# Designing an antibody Fv against a nucleotidyltransferase domain-containing protein

The target is a nucleotidyltransferase domain-containing protein from the Terrabacteria group.

Target sequence: MGPVLTPAIDALPDAMDRLIAAFDPIRIVMFGSHARGDARPDSDLDLLVVVPRMPDKRELAAAMLRSLRGIPANIEVIPTDPAEIARRGDMPGDVLRAALREGRTVYERSR

Starting Fv, numbered sequentially along each chain: VH: QVQLVQSGAEVKKPGASVKVSCKASGYTFTSYLMHWVRQAPGQGLEWMGTIDPKNGKTNYAQKFQGRVSMTRDTSTSTVYMELSSLRYEDTAVYYCARDPDNLFRPPIYDDEEVDSYWGQGTLVTVSS VL: QSVLTQPASVSGSPGQSITISCTGTSSDVRRFLFVSWYQQHPGKAPKLMIYEVRKSSSGVSSRFSGSKSGNTASLTISGLQAEDEADYYCFSDAYYQPAVFGGGTKLTVL

This is the structural model for those sequences.
């Protein structure tokens, strides 16, 4: 048995509130089908979450998914930091490049 | 000190409804999901659903969809569970249980306190 | 419908180690990022022992440890004591699926 899923785009404000409060990101970028405008009702909400420093990408990804528990929507999160962006952000075929080029910023920290 | 205090035991007839309350204190009410879990006599734990007390959104087990309603009142830090169309099989102890995770505090910090807190339970007896 | 399968009962002698398994029927590995274990003595509310697969709840003895492999989580109790006799439940709250308890395991200390 699975839950009745909320369209993932409707969960964006709640997901952003939790991610911002818990991880103090520099920036959150929505990418994938929702950013392109060809999302289906069951499409994942894909989020690139730029944090100031990311010592362990896998652990941070798990922590972000932990923060999103209870939301009955398909939300995928990819954490990154400025160092990884500098290293990988222009590599052809890399999801990070695709997200940064095709994505839409939905949150950016004030200066 | 975290506390969850539930309303008292209820005796109901088949077909009636029951509404159980759970008053929370000692923590930030809106930062933790609240679960409702029941346990029939001699049986295991059964998850009924979850409410996000910040926005009131709920997620119910399929078995209870259409019969259960969970609400909250942030001004009194209280969650409610209402179960309608009661049957003999609904006789159980009903618990509210705070989710152990603070959704708005980083879970990777070493100083994060993680524990679960359960109400004392509310016995609901369905009998004719 | 997601089901977590636990053995109905396990037993051990004081001082021994025992392991309780919790196996999912889903192939979604994310369900097992957030497995918790609860202990329940008769007449009492459950108590959180292990969360996030292997992390101890506040004040829980290091005799209780958790692990996972694939879609099976395990609770191991070492140095078994009489007070460990209780019912044990695994609990999973996958990030987009409904939460579920395992069926429970009665631990008897002989």

Every structure and binding effect here is a computed prediction, not a measurement.

## CDR-H2, CDR-H3 and CDR-L1

Problem: What does heavy-chain D52E do in CDR-H2?

Solution: The predicted effect is neutral. Like Asp52, the longer Glu52 forms a salt bridge with target Arg18 while sitting near the like charge of target Asp14. The starting design remains the running best.

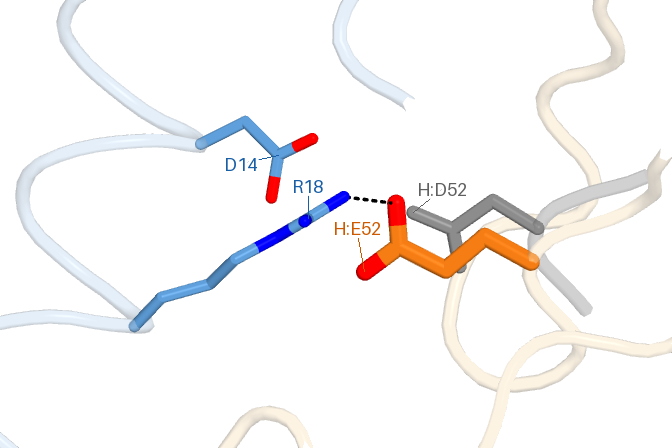
Heavy-chain D52E beside target Asp14 and Arg18, with the old side chain gray, the new one orange and target residues blue. Only one of the repeated predictions is pictured each time, with dashes for its possible hydrogen bonds; a bond that most other predictions lack is treated as absent in the text.

Problem: How does heavy-chain L103G fare in CDR-H3?

Solution: It is predicted to weaken binding greatly and is dropped. Leu103 packs against target Ser67 and makes a backbone hydrogen bond to it. With glycine, no reliable pose emerges, perhaps because the side chain is needed to seat the loop.

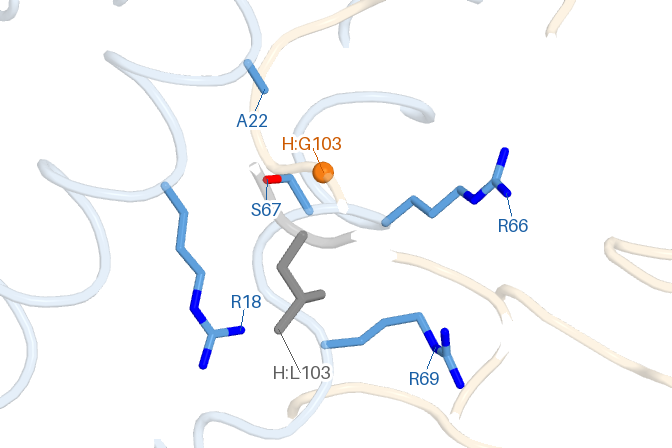
Heavy-chain L103G laid onto the earlier pose, near target Arg18, Arg66 and Ser67.

Problem: What happens with light-chain F34R in CDR-L1?

Solution: This variant underperforms badly in silico and is set aside. Phe34 lies against target Leu65, Arg66 and Arg69, whereas the variant cannot be placed with confidence. A positive charge beside two arginines is a plausible cause.

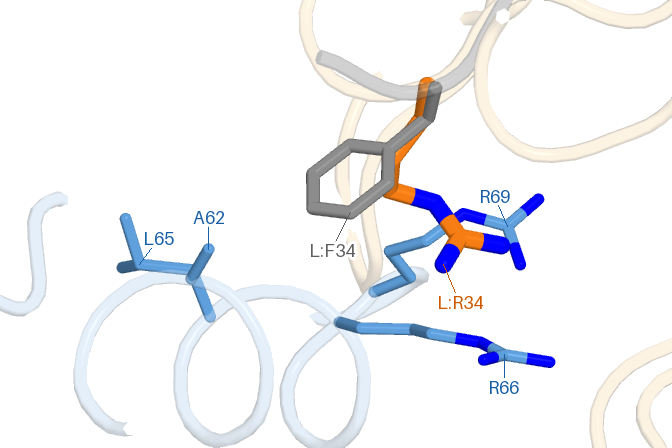
Light-chain F34R laid onto the earlier pose, near target Leu65, Arg66 and Arg69.

## The front of CDR-H3 and the light-chain loops

Problem: What comes of heavy-chain D101F/R105K, both in CDR-H3?

Solution: The predicted effect is strongly positive, and this becomes the running best. Asp101 forms salt bridges with target Arg66 and Arg69; Phe101 packs against both instead, and aromatic rings can stack well on arginine. Arg105 only grazes target Ala22, and Lys105 has no lasting contact.

Elsewhere, light-chain Arg30 gains a salt bridge with target Asp44, while light-chain Tyr95 loses a hydrogen bond to the backbone of target Ile75. Neither change is tested alone, so the credit stays with the pair.

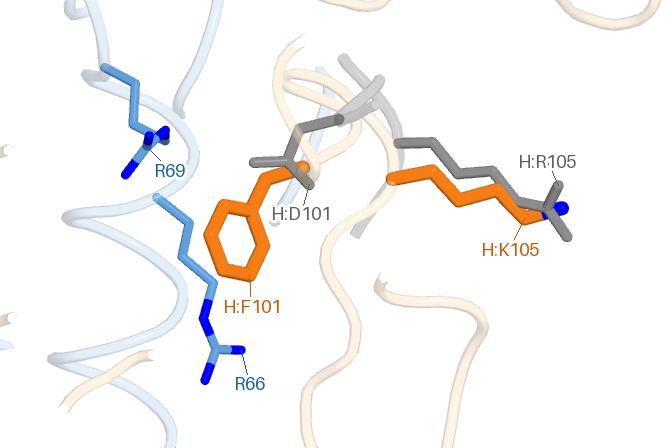
Heavy-chain D101F/R105K with target Arg66 and Arg69.

Problem: How does heavy-chain L103S compare?

Solution: It is expected to hurt severely and is not kept. Leucine's contacts with target Ser67 again give way to an uncertain pose. Both small replacements fare poorly, suggesting that hydrophobic bulk matters here.

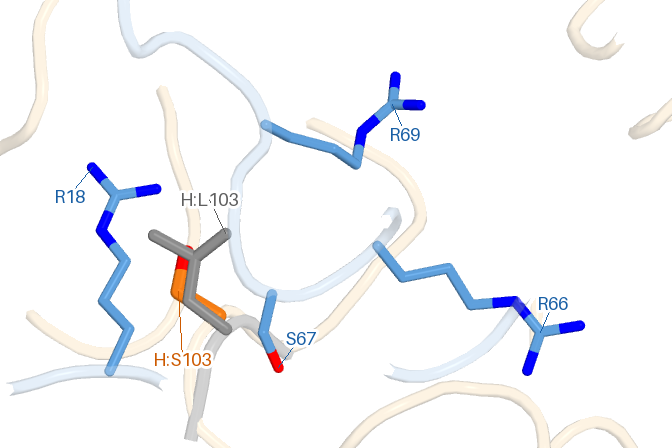
Heavy-chain L103S laid onto the earlier pose, near target Arg18, Arg66 and Ser67.

Problem: What about heavy-chain F101L with light-chain F34L?

Solution: Together they are predicted to weaken binding sharply, so the running best stands. Heavy-chain Phe101 rests on target Arg66 and Arg69, and light-chain Phe34 on target Ala62 and Leu65. Removing both rings leaves no dependable pose, and either change could be responsible.

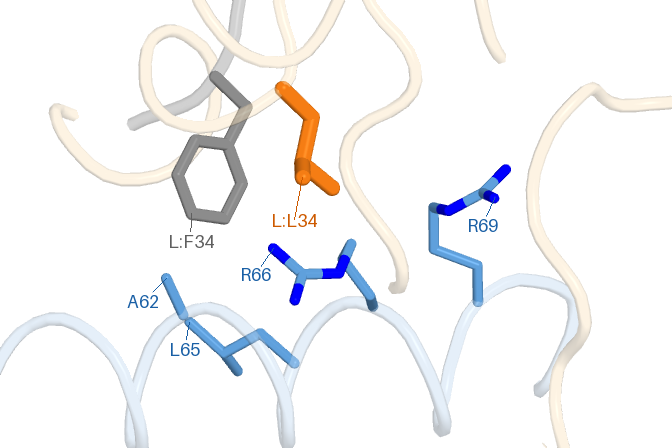
Light-chain F34L near target Ala62, Leu65, Arg66 and Arg69.

Problem: And heavy-chain F101L with light-chain Y96I in CDR-L3?

Solution: The predicted effect is strongly negative, and the pair is discarded. Leu101 still meets target Arg66 and Arg69, and Ile96 keeps tyrosine's contacts with target Ala73 and Asn74, so these contacts do not explain the drop. Heavy-chain Lys54 does lose a salt bridge with target Asp17. Both F101L variants fare poorly, hinting at a preference for a ring there without isolating it.

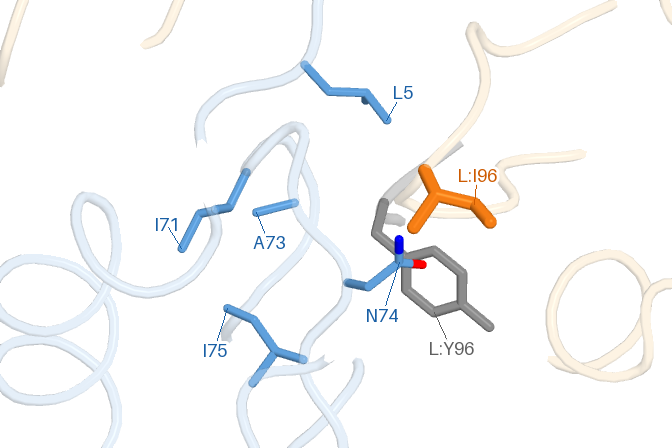
Light-chain Y96I near target Ala73, Asn74 and Ile75.

## The back of CDR-H3

Problem: What does heavy-chain P106H/Y109L do?

Solution: It underperforms in silico and is left behind. Pro106 packs against target Ala22 and Phe23, while His106 keeps only Phe23. Neither residue at 109 holds a target contact. The salt bridges from heavy-chain Lys54 to target Asp17 and light-chain Arg30 to target Asp44 also disappear. Losing proline's rigidity may reshape the loop, though Y109L could contribute.

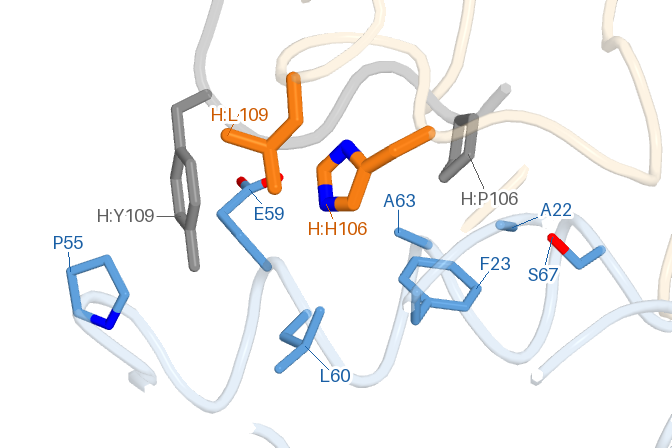
Heavy-chain P106H/Y109L with target Ala22, Phe23 and Ala63.

Problem: What follows from heavy-chain P107F?

Solution: This change is predicted to strengthen binding and gives a new running best. Pro107 only brushes target Ala63 and Arg66. Phe107 reaches target Phe23, Leu60 and Ala63, probably covering a hydrophobic patch that proline leaves open.

Neighboring Pro106 adds packing against target Ala63 and a backbone hydrogen bond to target Arg66. Heavy-chain Lys57 gains a salt bridge with target Asp14, while Lys54 loses its own with target Asp17.

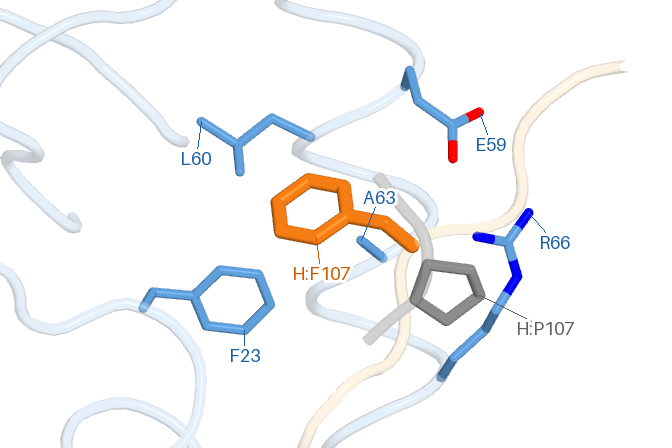
Heavy-chain P107F with target Phe23, Leu60 and Ala63.

## CDR-H3 together with CDR-L1

Problem: How does heavy-chain F101W with light-chain R31Y perform?

Solution: Predicted binding is essentially unchanged, and the running best stays. Trp101 covers target Arg66 and Arg69 as phenylalanine does. Light-chain position 31 has no persistent target contact with either side chain.

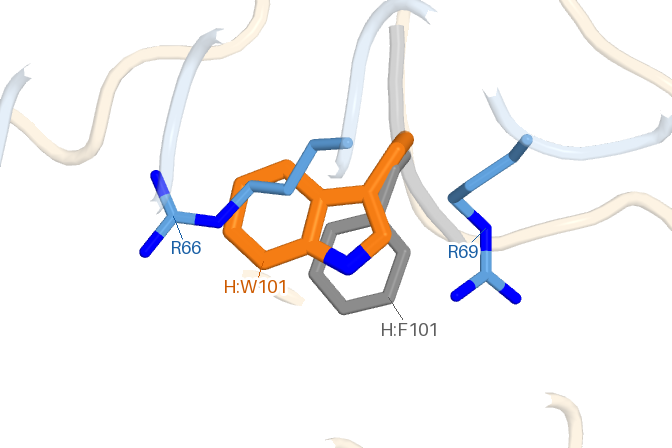
Heavy-chain F101W with target Arg66 and Arg69.

Problem: What about heavy-chain F104Y with light-chain F34S?

Solution: The pair outperforms in silico and becomes the running best. Tyr104 retains phenylalanine's packing against target Arg18 and Ala21. Light-chain Phe34, by now touching only target Leu65, gives way to a serine that skims target Arg69. The contacts offer no clear reason for the gain, and neither change is isolated. They do suggest that the ring at 34 is dispensable in this background.

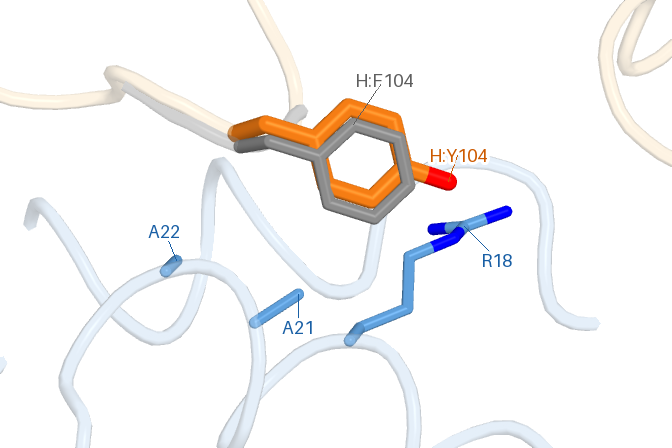
Heavy-chain F104Y with target Arg18, Ala21 and Ala22.

## Light-chain position 96 and heavy-chain position 101

Problem: What happens with light-chain S34F/Y96S?

Solution: The predicted effect is neutral, so neither change is kept. Phe34 regains target Leu65. Tyr96 packs against target Asn74 and Glu76; Ser96 loses Glu76 but adds a hydrogen bond to Asn74. Both positions may be tolerant, or the effects may cancel.

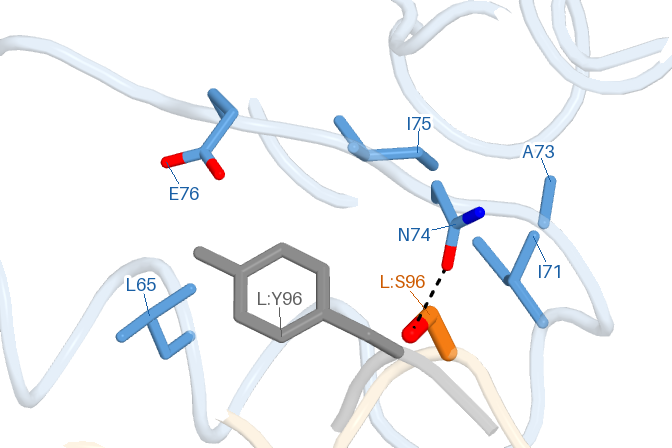
Light-chain Y96S near target Asn74, Ile75 and Glu76.

Problem: How does light-chain Y96H fare?

Solution: It performs on par with the running best in silico and is not adopted. His96 keeps target Asn74 and trades Glu76 for Ile75, hydrogen bonding to that residue's backbone. The exchange appears even.

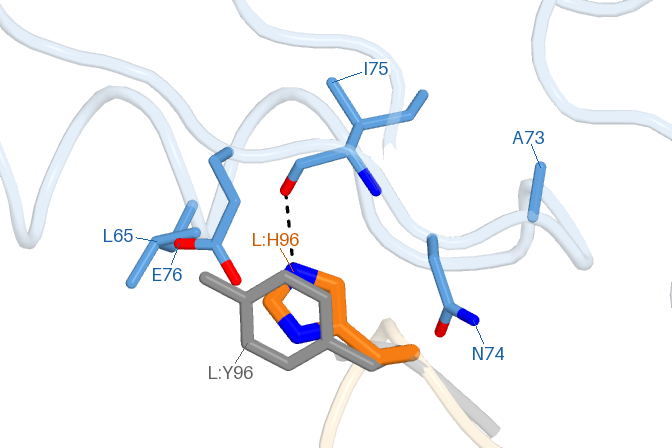
Light-chain Y96H near target Asn74, Ile75 and Glu76.

Problem: And light-chain Y96W?

Solution: It is expected neither to help nor to hurt, so Tyr96 stays. The larger ring keeps target Asn74 and loses Glu76, suggesting that the latter contact matters little.

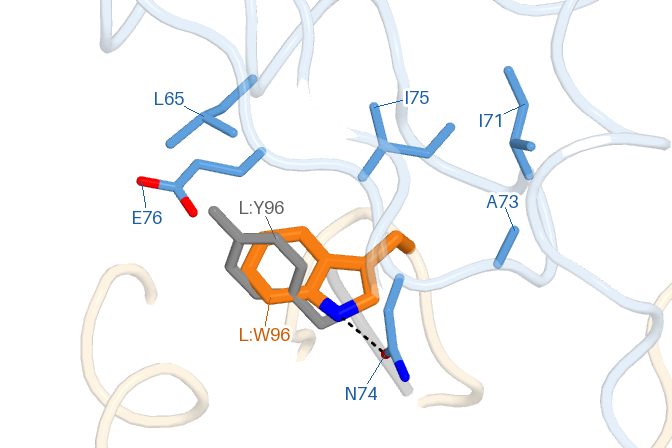
Light-chain Y96W near target Asn74, Ile75 and Glu76.

Problem: What does heavy-chain F101W do alone?

Solution: Predicted binding holds level, and Phe101 stays. Both rings pack against target Arg66 and Arg69. Heavy-chain Pro106 adds packing against target Arg66, without apparent benefit.

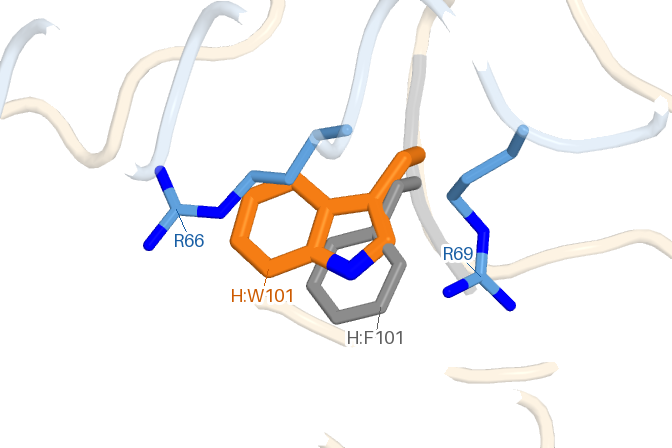
Heavy-chain F101W with target Arg66 and Arg69.

## The whole interface

The best design overall carries heavy-chain D101F/F104Y/R105K/P107F and light-chain F34S. It has a confidently modelled interface and far outperforms the start in silico.

Final sequence: VH: QVQLVQSGAEVKKPGASVKVSCKASGYTFTSYLMHWVRQAPGQGLEWMGTIDPKNGKTNYAQKFQGRVSMTRDTSTSTVYMELSSLRYEDTAVYYCARDPFNLYKPFIYDDEEVDSYWGQGTLVTVSS VL: QSVLTQPASVSGSPGQSITISCTGTSSDVRRFLSVSWYQQHPGKAPKLMIYEVRKSSSGVSSRFSGSKSGNTASLTISGLQAEDEADYYCFSDAYYQPAVFGGGTKLTVL

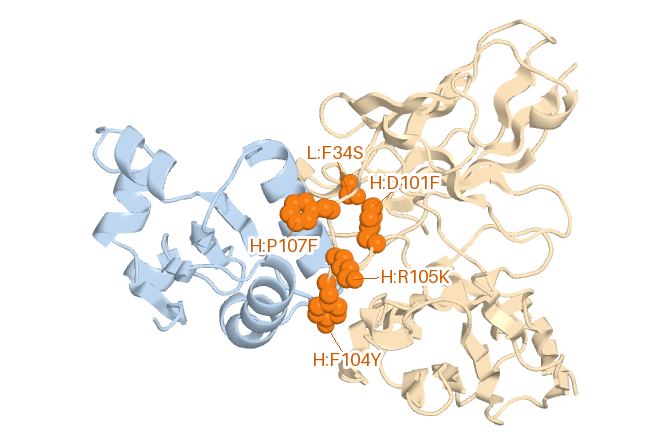
The final complex, with the target pale blue, the binder pale orange and side chains that differ from the start as orange spheres.

The predictions favor an interface carried by CDR-H3. On the heavy chain, that means Phe or Trp at 101 against target Arg66 and Arg69, leucine at 103 against target Ser67, and phenylalanine at 107 on target Phe23, Leu60 and Ala63. The best design also keeps a ring at 104 and proline at 106.

Acidic residues complement the target's arginines: heavy-chain Asp52 (or Glu) meets Arg18, light-chain Glu52 meets Arg66, and heavy-chain Asp99 and light-chain Asp93 meet Arg69. Light-chain position 96 accepts Tyr, His or Trp, and position 34 appears to accept Phe or Ser.

The predictions argue against Gly or Ser at heavy-chain 103 and Arg at light-chain 34. Heavy-chain F101L and P106H also look unfavorable, though each is seen only alongside another change.